Scientist: This site on an invasion associated locus B family protein from Acetobacteraceae mixes aromatic rings with charges of both signs. How does a nanobody cover the rings while accommodating the charges?

The target is: MLTALAALVAIPALAQQRGGAAQTQPQQQQQPRRLGDFQAWTAAVHQEGGQKVCYAFTRATRTDPAREGVILTVTHRVNGRDQVALSAGYAYPRNAAVTVAVGQTQIPFYTGGNSAFARDGRAAVAAFRGGLTATARGPRAGGRGTATDTFSLSGFSAAYEAISQECPAGRR

The starting nanobody is: QVQLVESGGGLVQPRGSLRLSCAASGFTSFVLYMSWYRQAPGKEREMVSTIRWDDGRKNYSDSVKGRFTISRDNAKNTVYLHMNSLKPEDTAVYYCNAIYVFKNPWGQGTQVTVSS

The two are predicted to dock like this:
Amino acid sequence: MLTALAALVAIPALAQQRGGAAQTQPQQQQQPRRLGDFQAWTAAVHQEGGQKVCYAFTRATRTDPAREGVILTVTHRVNGRDQVALSAGYAYPRNAAVTVAVGQTQIPFYTGGNSAFARDGRAAVAAFRGGLTATARGPRAGGRGTATDTFSLSGFSAAYEAISQECPAGRR
Amino acid sequence: QVQLVESGGGLVQPRGSLRLSCAASGFTSFVLYMSWYRQAPGKEREMVSTIRWDDGRKNYSDSVKGRFTISRDNAKNTVYLHMNSLKPEDTAVYYCNAIYVFKNPWGQGTQVTVSS
């Protein structure tokens, strides 16, 4: 099942070694693979250092302040599952606290740079599976005022199942 | 690593046109947006145009609307900025930026100079 991407490799006619030629270009031909689009969510897989990384992501449906690049992602890596991250589209103030709410459930996130990370990714995933909308709240750039960003959870459960099937829990 | 390489900058007369290109290589995850920013001497870097990669939805700053057009070639992972009706105030270093799921790399920039 390992792919021979010979169609993507322009090899001179005089030196055709399939075993050797595969070592020449394999990494630049490694593209992320879409597992599916599930309403608001996209599930995908790619390789990181020869290890699968599976992720489901969605863009914010509303942002306040208005801005692009606000993304909610759930990732399965070999070294950690249910890694939940928010890309905020700006740098958070130092020691910012971010909360993502799903109905009555409040999920605390810690921040680093332009990102916030769920303190308990399993709890975040459970909340996302049971909800319709996730709302992230945290300080704006510079620390004055609140940024409020809204995400649809429509299709999250299906996207999460897709990444979990592609990247199953390992031997634990 | 993802690398962004800009090209197409140069010296152009007022009311002239240029086409900038930005090619992305070294993919790790899906690209979600590609954008052009610019920075004139003594000024802060500002957004010029953004394209949403999956559906091609475009956004422009007020200062370039009607004069600049962003476009993409998905097969080449390349974004273009077609700049028409250029003015001296468009003189700047133009930077390519991409938002990937896990990374937001910047290119090194290409100089555009509009002089009479």

Colleague: All the structures and outcomes here are computed, not measured. Numbering runs sequentially along each chain, without an antibody scheme.

Scientist: The first step is S29A/F30Y in CDR1. Binder Ser29 rests on target Tyr55, and binder Phe30 on target Pro32, Arg33, Arg34, Ala44 and Phe57. Would this impair predicted recognition?

Colleague: It would, so the starting design stays. Ala29 only grazes the target. Tyr30 hydrogen-bonds to Arg34 but loses Arg33, Ala44 and a backbone bond to Tyr55. Either edit could be responsible.

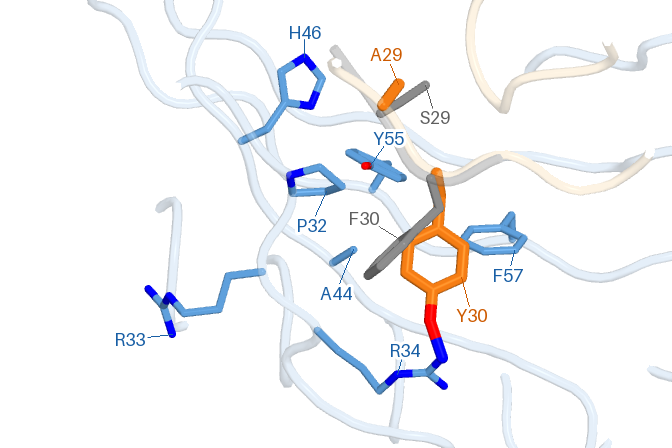
S29A/F30Y near target Pro32, Arg34, Tyr55 and Phe57, with old side chains gray, new ones orange and target residues blue. In every panel, a dashed line is a polar contact in that particular model; the text counts only contacts that most of the models share.

Scientist: K103G changes a CDR3 lysine with no steady target contact. What is the predicted effect on binding?

Colleague: Positive, and it carries forward. Gly103 makes no steady contact either, though binder Phe102 now reaches target Thr73. Glycine may let the loop bend more comfortably.

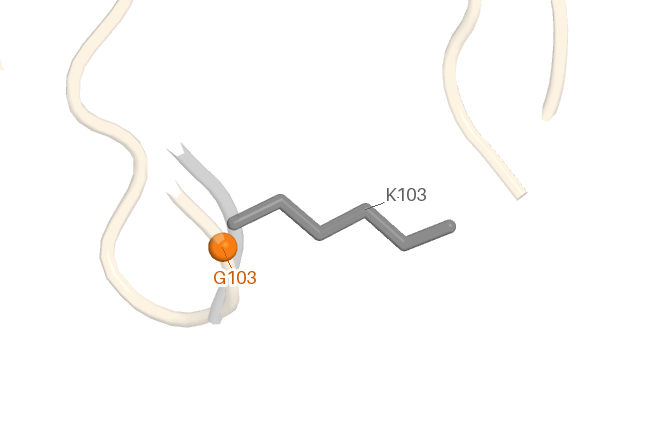
K103G, with no target residue close enough to draw.

Scientist: Take R57K/V101P/F102D. Binder Arg57, in CDR2, has no steady partner. In CDR3, Val101 touches target Tyr55, Phe57 and Thr73, and Phe102 touches target His46, Tyr55, Thr73 and Thr75. Is predicted binding increased, decreased or unchanged?

Colleague: Greatly increased, and all three are kept. Lys57 forms a salt bridge with target Glu68. Pro101 stays against the rings, with a backbone hydrogen bond to Thr73. Asp102 bonds to His46 and pairs with target Arg77, despite the nearby Glu48. Charge pairing and a stiffer loop could both help, but the credit is shared.

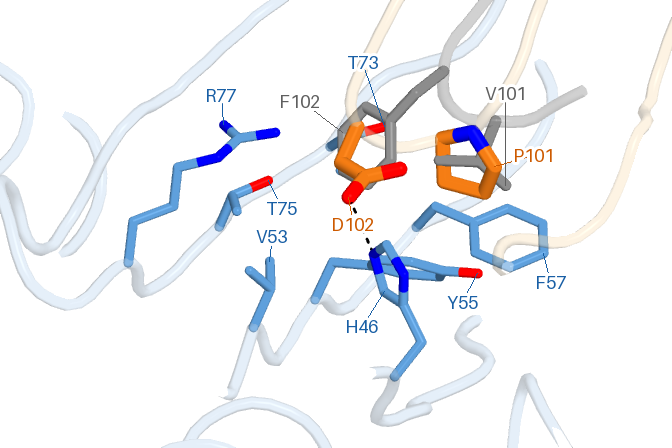
V101P/F102D near target His46, Tyr55, Phe57, Thr73 and Arg77.

Scientist: V31L/Y100F alters CDR1 and CDR3 residues that lack steady target contacts. Is it predicted to favour binding?

Colleague: Yes, and both join the best design so far. Neither new residue gains a contact, but binder Tyr37, Met47 and Thr50 now meet target Asn114, Tyr90 and Glu68, respectively. The benefit is presumably indirect.

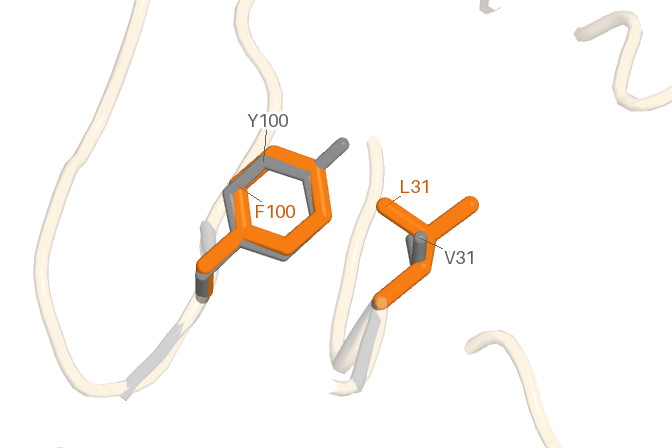
V31L/Y100F, with no target residue within drawing range.

Scientist: Consider S29D/Y33F/N104D. Binder Ser29 touches target His46 and hydrogen-bonds to Tyr55. Binder Tyr33 bonds to target Arg59 and Glu68, and CDR3's Asn104 to target Ser87, Asn114 and Ser115. Predicted recognition would suffer: true?

Colleague: True, and severely. The nanobody adopts a different pose, with Asp29 brushing Arg59, Phe33 over by Tyr55 and Asp104 paired with target Arg34. Disturbing several hydrogen-bonding groups together probably undermines the earlier arrangement.

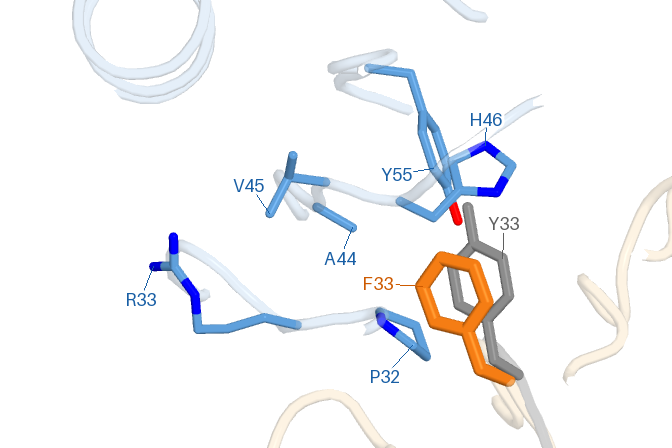
Y33F near target Pro32, Ala44, His46 and Tyr55, with the old binder laid onto the variant's pose.

Scientist: In L32V/N97R/I99Y, binder Leu32 of CDR1 starts against target Phe57 and Ile71. In CDR3, Asn97 bonds to target Asn114 and Ile99 lies on target Gly69. What is the predicted effect?

Colleague: Strongly negative. No reliable pose emerges, so new contacts can't be read. Valine may be too short, or the larger side chains too crowded.

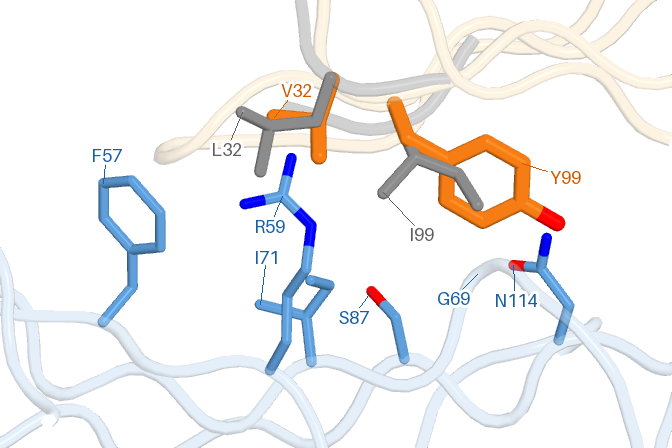
L32V/I99Y laid onto the earlier pose, near target Phe57, Gly69 and Ile71.

Scientist: N97L alone replaces the binder amide bonded to target Asn114. How would you classify predicted binding?

Colleague: Essentially unchanged, so the edit isn't adopted. Leu97 scarcely reaches Asn114, and binder Tyr37 also loses it. Those bonds seem dispensable, or offset by gains such as binder Asp54 pairing with target Arg59.

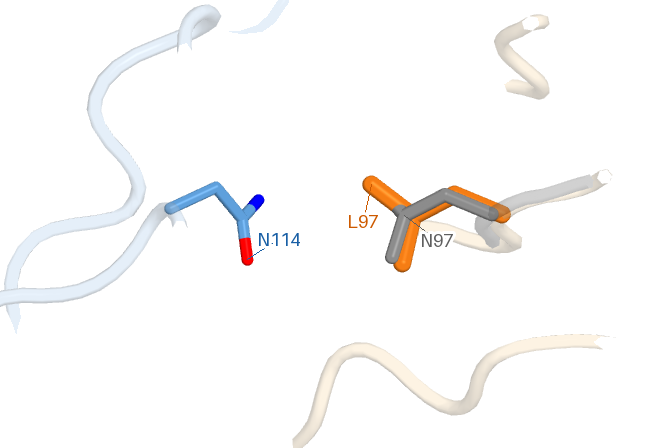
N97L beside target Asn114.

Scientist: For P101A/G103K, binder Pro101 sits on target Tyr55 and Phe57, while Gly103 has no steady partner. Is the predicted change favourable?

Colleague: No, it is very unfavourable, with no dependable pose. Proline restricts the backbone and glycine permits unusual turns, so replacing both may cost CDR3 its shape.

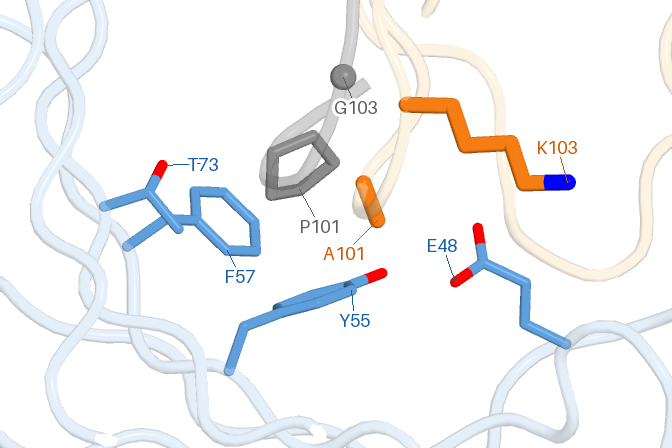
P101A/G103K laid onto the earlier pose, near target Tyr55, Phe57 and Thr73.

Scientist: Now S29E/Y33N/R52G. Binder Ser29 bonds to target Tyr55, and binder Tyr33 to target Arg59 and Glu68. CDR2's Arg52 lies near the like-charged Arg59. Would predicted recognition be impaired?

Colleague: Yes, greatly. Glu29 touches target Pro32 instead, Asn33 keeps only Arg59, and Gly52 has no steady contact. Any relief from repulsion is apparently outweighed, perhaps by the lost hydrogen bonds and ring packing.

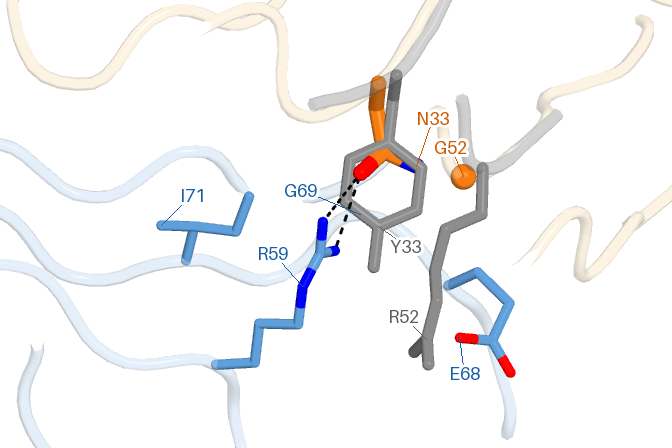
Y33N/R52G near target Arg59, Glu68, Gly69 and Ile71.

Scientist: S29R by itself replaces the binder serine against target His46 and Tyr55. What does it do to predicted binding?

Colleague: The effect is strongly negative. Arg29 still touches His46, but loses the Tyr55 bond and brings a positive charge near target Arg77. A small hydroxyl seems better suited to this spot.

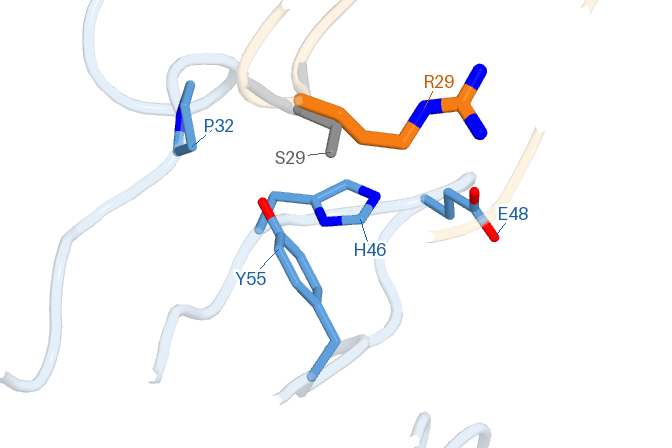
S29R near target Pro32, His46, Glu48 and Tyr55.

Scientist: With F27L/S29G/N104Y, binder Phe27 in CDR1 has no steady contact, Ser29 bonds to target Tyr55, and Asn104 bonds to target Ser87, Asn114 and Ser115. Does predicted binding rise, fall or hold?

Colleague: It falls. Leu27 stays clear of the target and Gly29 only skims it. Tyr104 lies against target Ala85, Ser87, Ser115 and Phe117, but that packing may not repay the hydrogen bonds lost at 29 and 104.

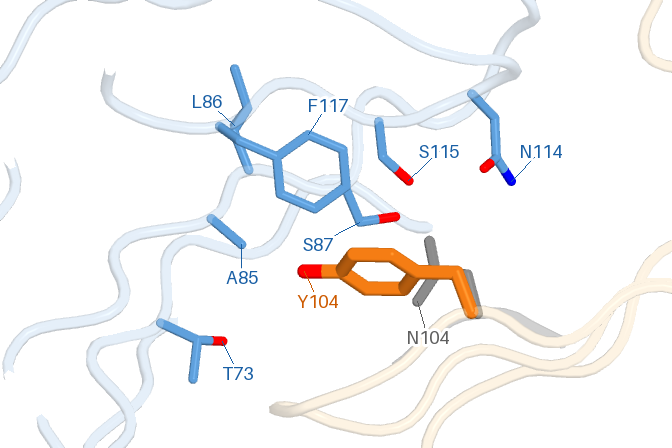
N104Y near target Ala85, Ser87, Asn114, Ser115 and Phe117.

Scientist: T28S trims a CDR1 threonine that bonds to target His46 and the backbone of Gln47. Is that expected to favour binding?

Colleague: It is neutral, so threonine stays. Ser28 keeps both bonds and touches target Gln30, suggesting the methyl group adds little.

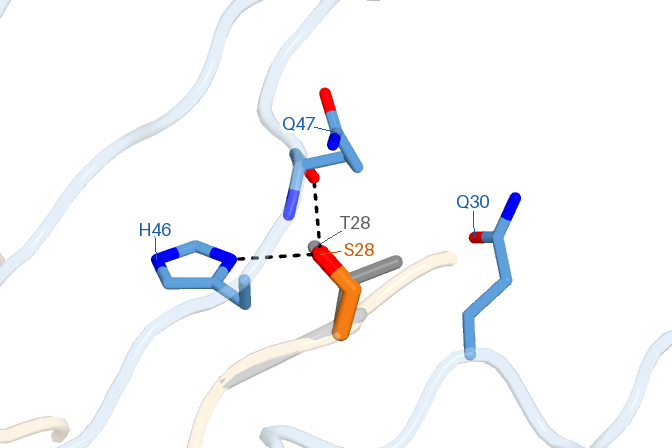
T28S near target Gln30, His46 and Gln47.

Scientist: F30W enlarges the binder ring lying on target Pro32, Ala44, Tyr55 and Phe57. Predicted recognition would be impaired: true?

Colleague: Not true. It holds steady, and phenylalanine stays. Trp30 retains those contacts and adds target Arg34 and Thr42. There appears to be room for a larger ring, but little reward.

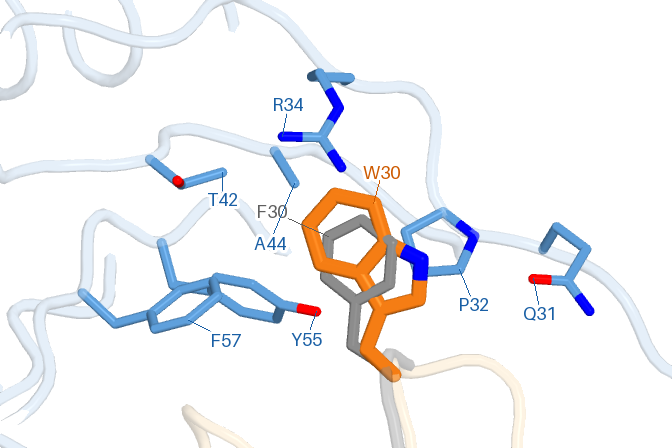
F30W near target Pro32, Arg34, Thr42, Ala44, Tyr55 and Phe57.

Scientist: Take Y33F/D102L/N104D. Binder Tyr33 bonds to target Arg59 and Glu68, Asp102 to target His46 and Arg77, and Asn104 to target Ser87, Asn114 and Ser115. What is the predicted effect?

Colleague: Strongly negative. Phe33 keeps its packing without the hydrogen bonds. Leu102 rests on target His46, Val53, Tyr55 and Thr75 but cannot form a salt bridge, and Asp104 bonds only to Ser87. Packing seems a poor substitute for these polar links taken together.

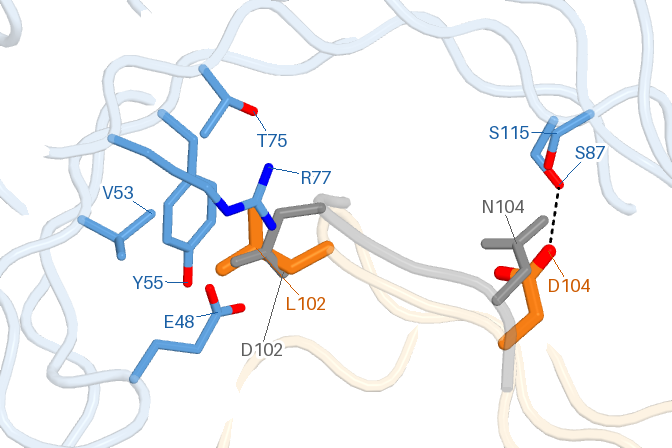
D102L/N104D near target Tyr55, Arg77, Ser87 and Ser115.

Scientist: In F27W/K57T/N59D, binder Phe27 has no steady partner, Lys57 pairs with target Glu68, and CDR2's Asn59 touches target Arg67 and bonds to Glu68's backbone. How would you classify predicted binding?

Colleague: About unchanged, so none is kept. Trp27 brushes target Gln30, Thr57 still touches Glu68, and Asp59 retains the backbone bond. The salt bridge at 57 looks expendable, unless the other edits compensate.

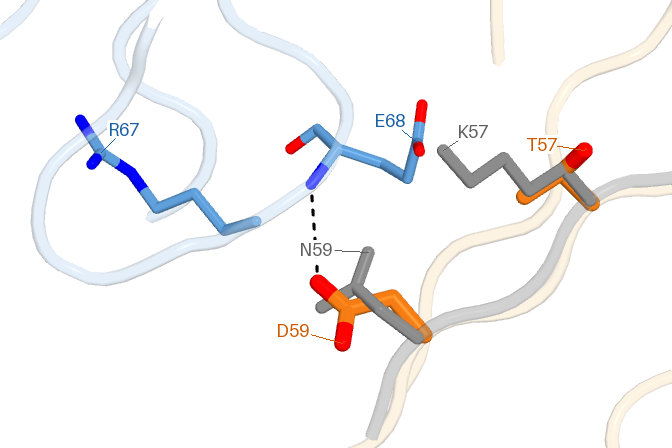
K57T/N59D beside target Arg67 and Glu68.

Scientist: S29R/K57I/N97Y replaces the binder residues bonded to target Tyr55, Glu68 and Asn114, respectively. Is it predicted to be favourable?

Colleague: No, it is highly unfavourable, and no trustworthy pose appears. S29R is damaging alone and may explain much of this, leaving the roles of the other two uncertain.

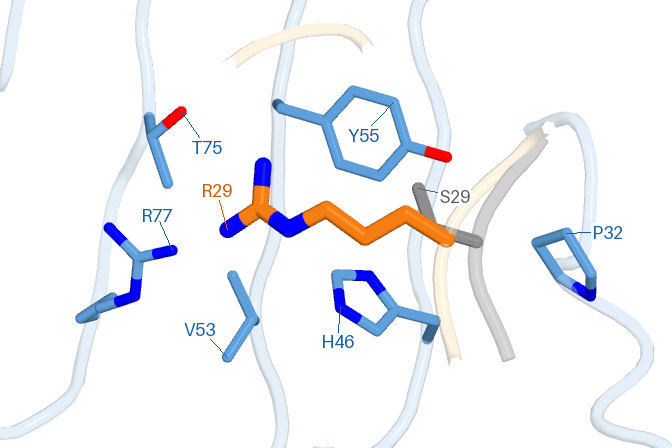
S29R near target His46, Tyr55 and Arg77.

Scientist: For K57R/D102L, binder Lys57 pairs with target Glu68, and Asp102 engages target His46 and Arg77. Would predicted recognition suffer?

Colleague: Yes, greatly. Arg57 preserves its salt bridge, whereas Leu102 merely touches target Tyr55 and Thr75, and binder Ser29 loses its Tyr55 bond. Losing the aspartate is the likelier cause, though that edit never appears alone.

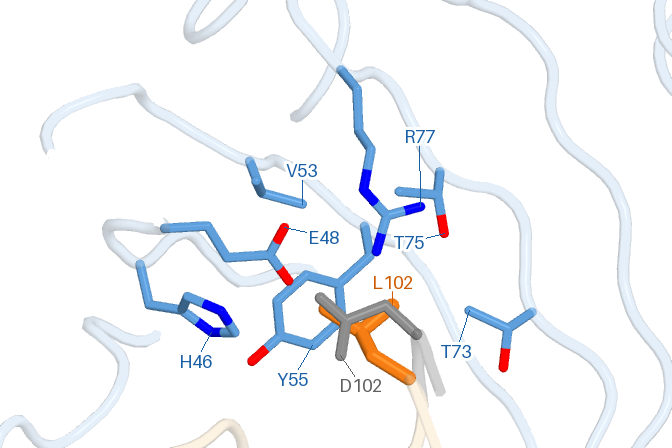
D102L near target His46, Tyr55, Thr75 and Arg77.

Scientist: Which design comes out best overall?

Colleague: The one carrying V31L/R57K/Y100F/V101P/F102D/K103G. It has a confidently modelled interface and is predicted to bind far better than the start.

Its sequence is: QVQLVESGGGLVQPRGSLRLSCAASGFTSFLLYMSWYRQAPGKEREMVSTIRWDDGKKNYSDSVKGRFTISRDNAKNTVYLHMNSLKPEDTAVYYCNAIFPDGNPWGQGTQVTVSS

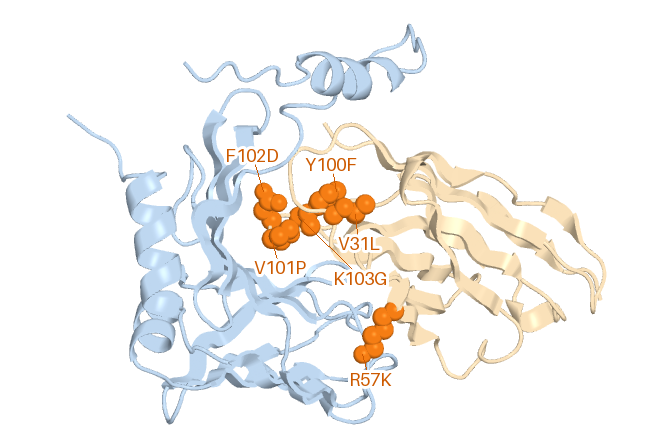
The final complex, with the target pale blue, the binder pale orange and side chains that differ from the start as orange spheres.

Scientist: So what does this target want from a binder?

Colleague: The predictions favour nonpolar cover for target Tyr55 and Phe57, surrounded by well-placed polar groups. On the binder, an aromatic ring at 30, leucine at 32 and proline at 101 supply that cover, with glycine at 103 probably helping shape CDR3.

Around it, they favour small hydroxyls at binder 28 and 29 for target His46 and Tyr55, and aspartate at 102 for target His46 and Arg77. Binder Tyr33 bridges target Arg59 and Glu68, and binder Asn104 reaches target Ser87, Asn114 and Ser115. The support for 32, 33, 101, 102 and 104 comes only from combined edits.

Binder positions 27, 57, 59 and 97 appear to tolerate some change. The predictions argue against arginine at 29, replacing the CDR3 proline and glycine together, and giving up the polar links at 33, 102 and 104 for more nonpolar contact.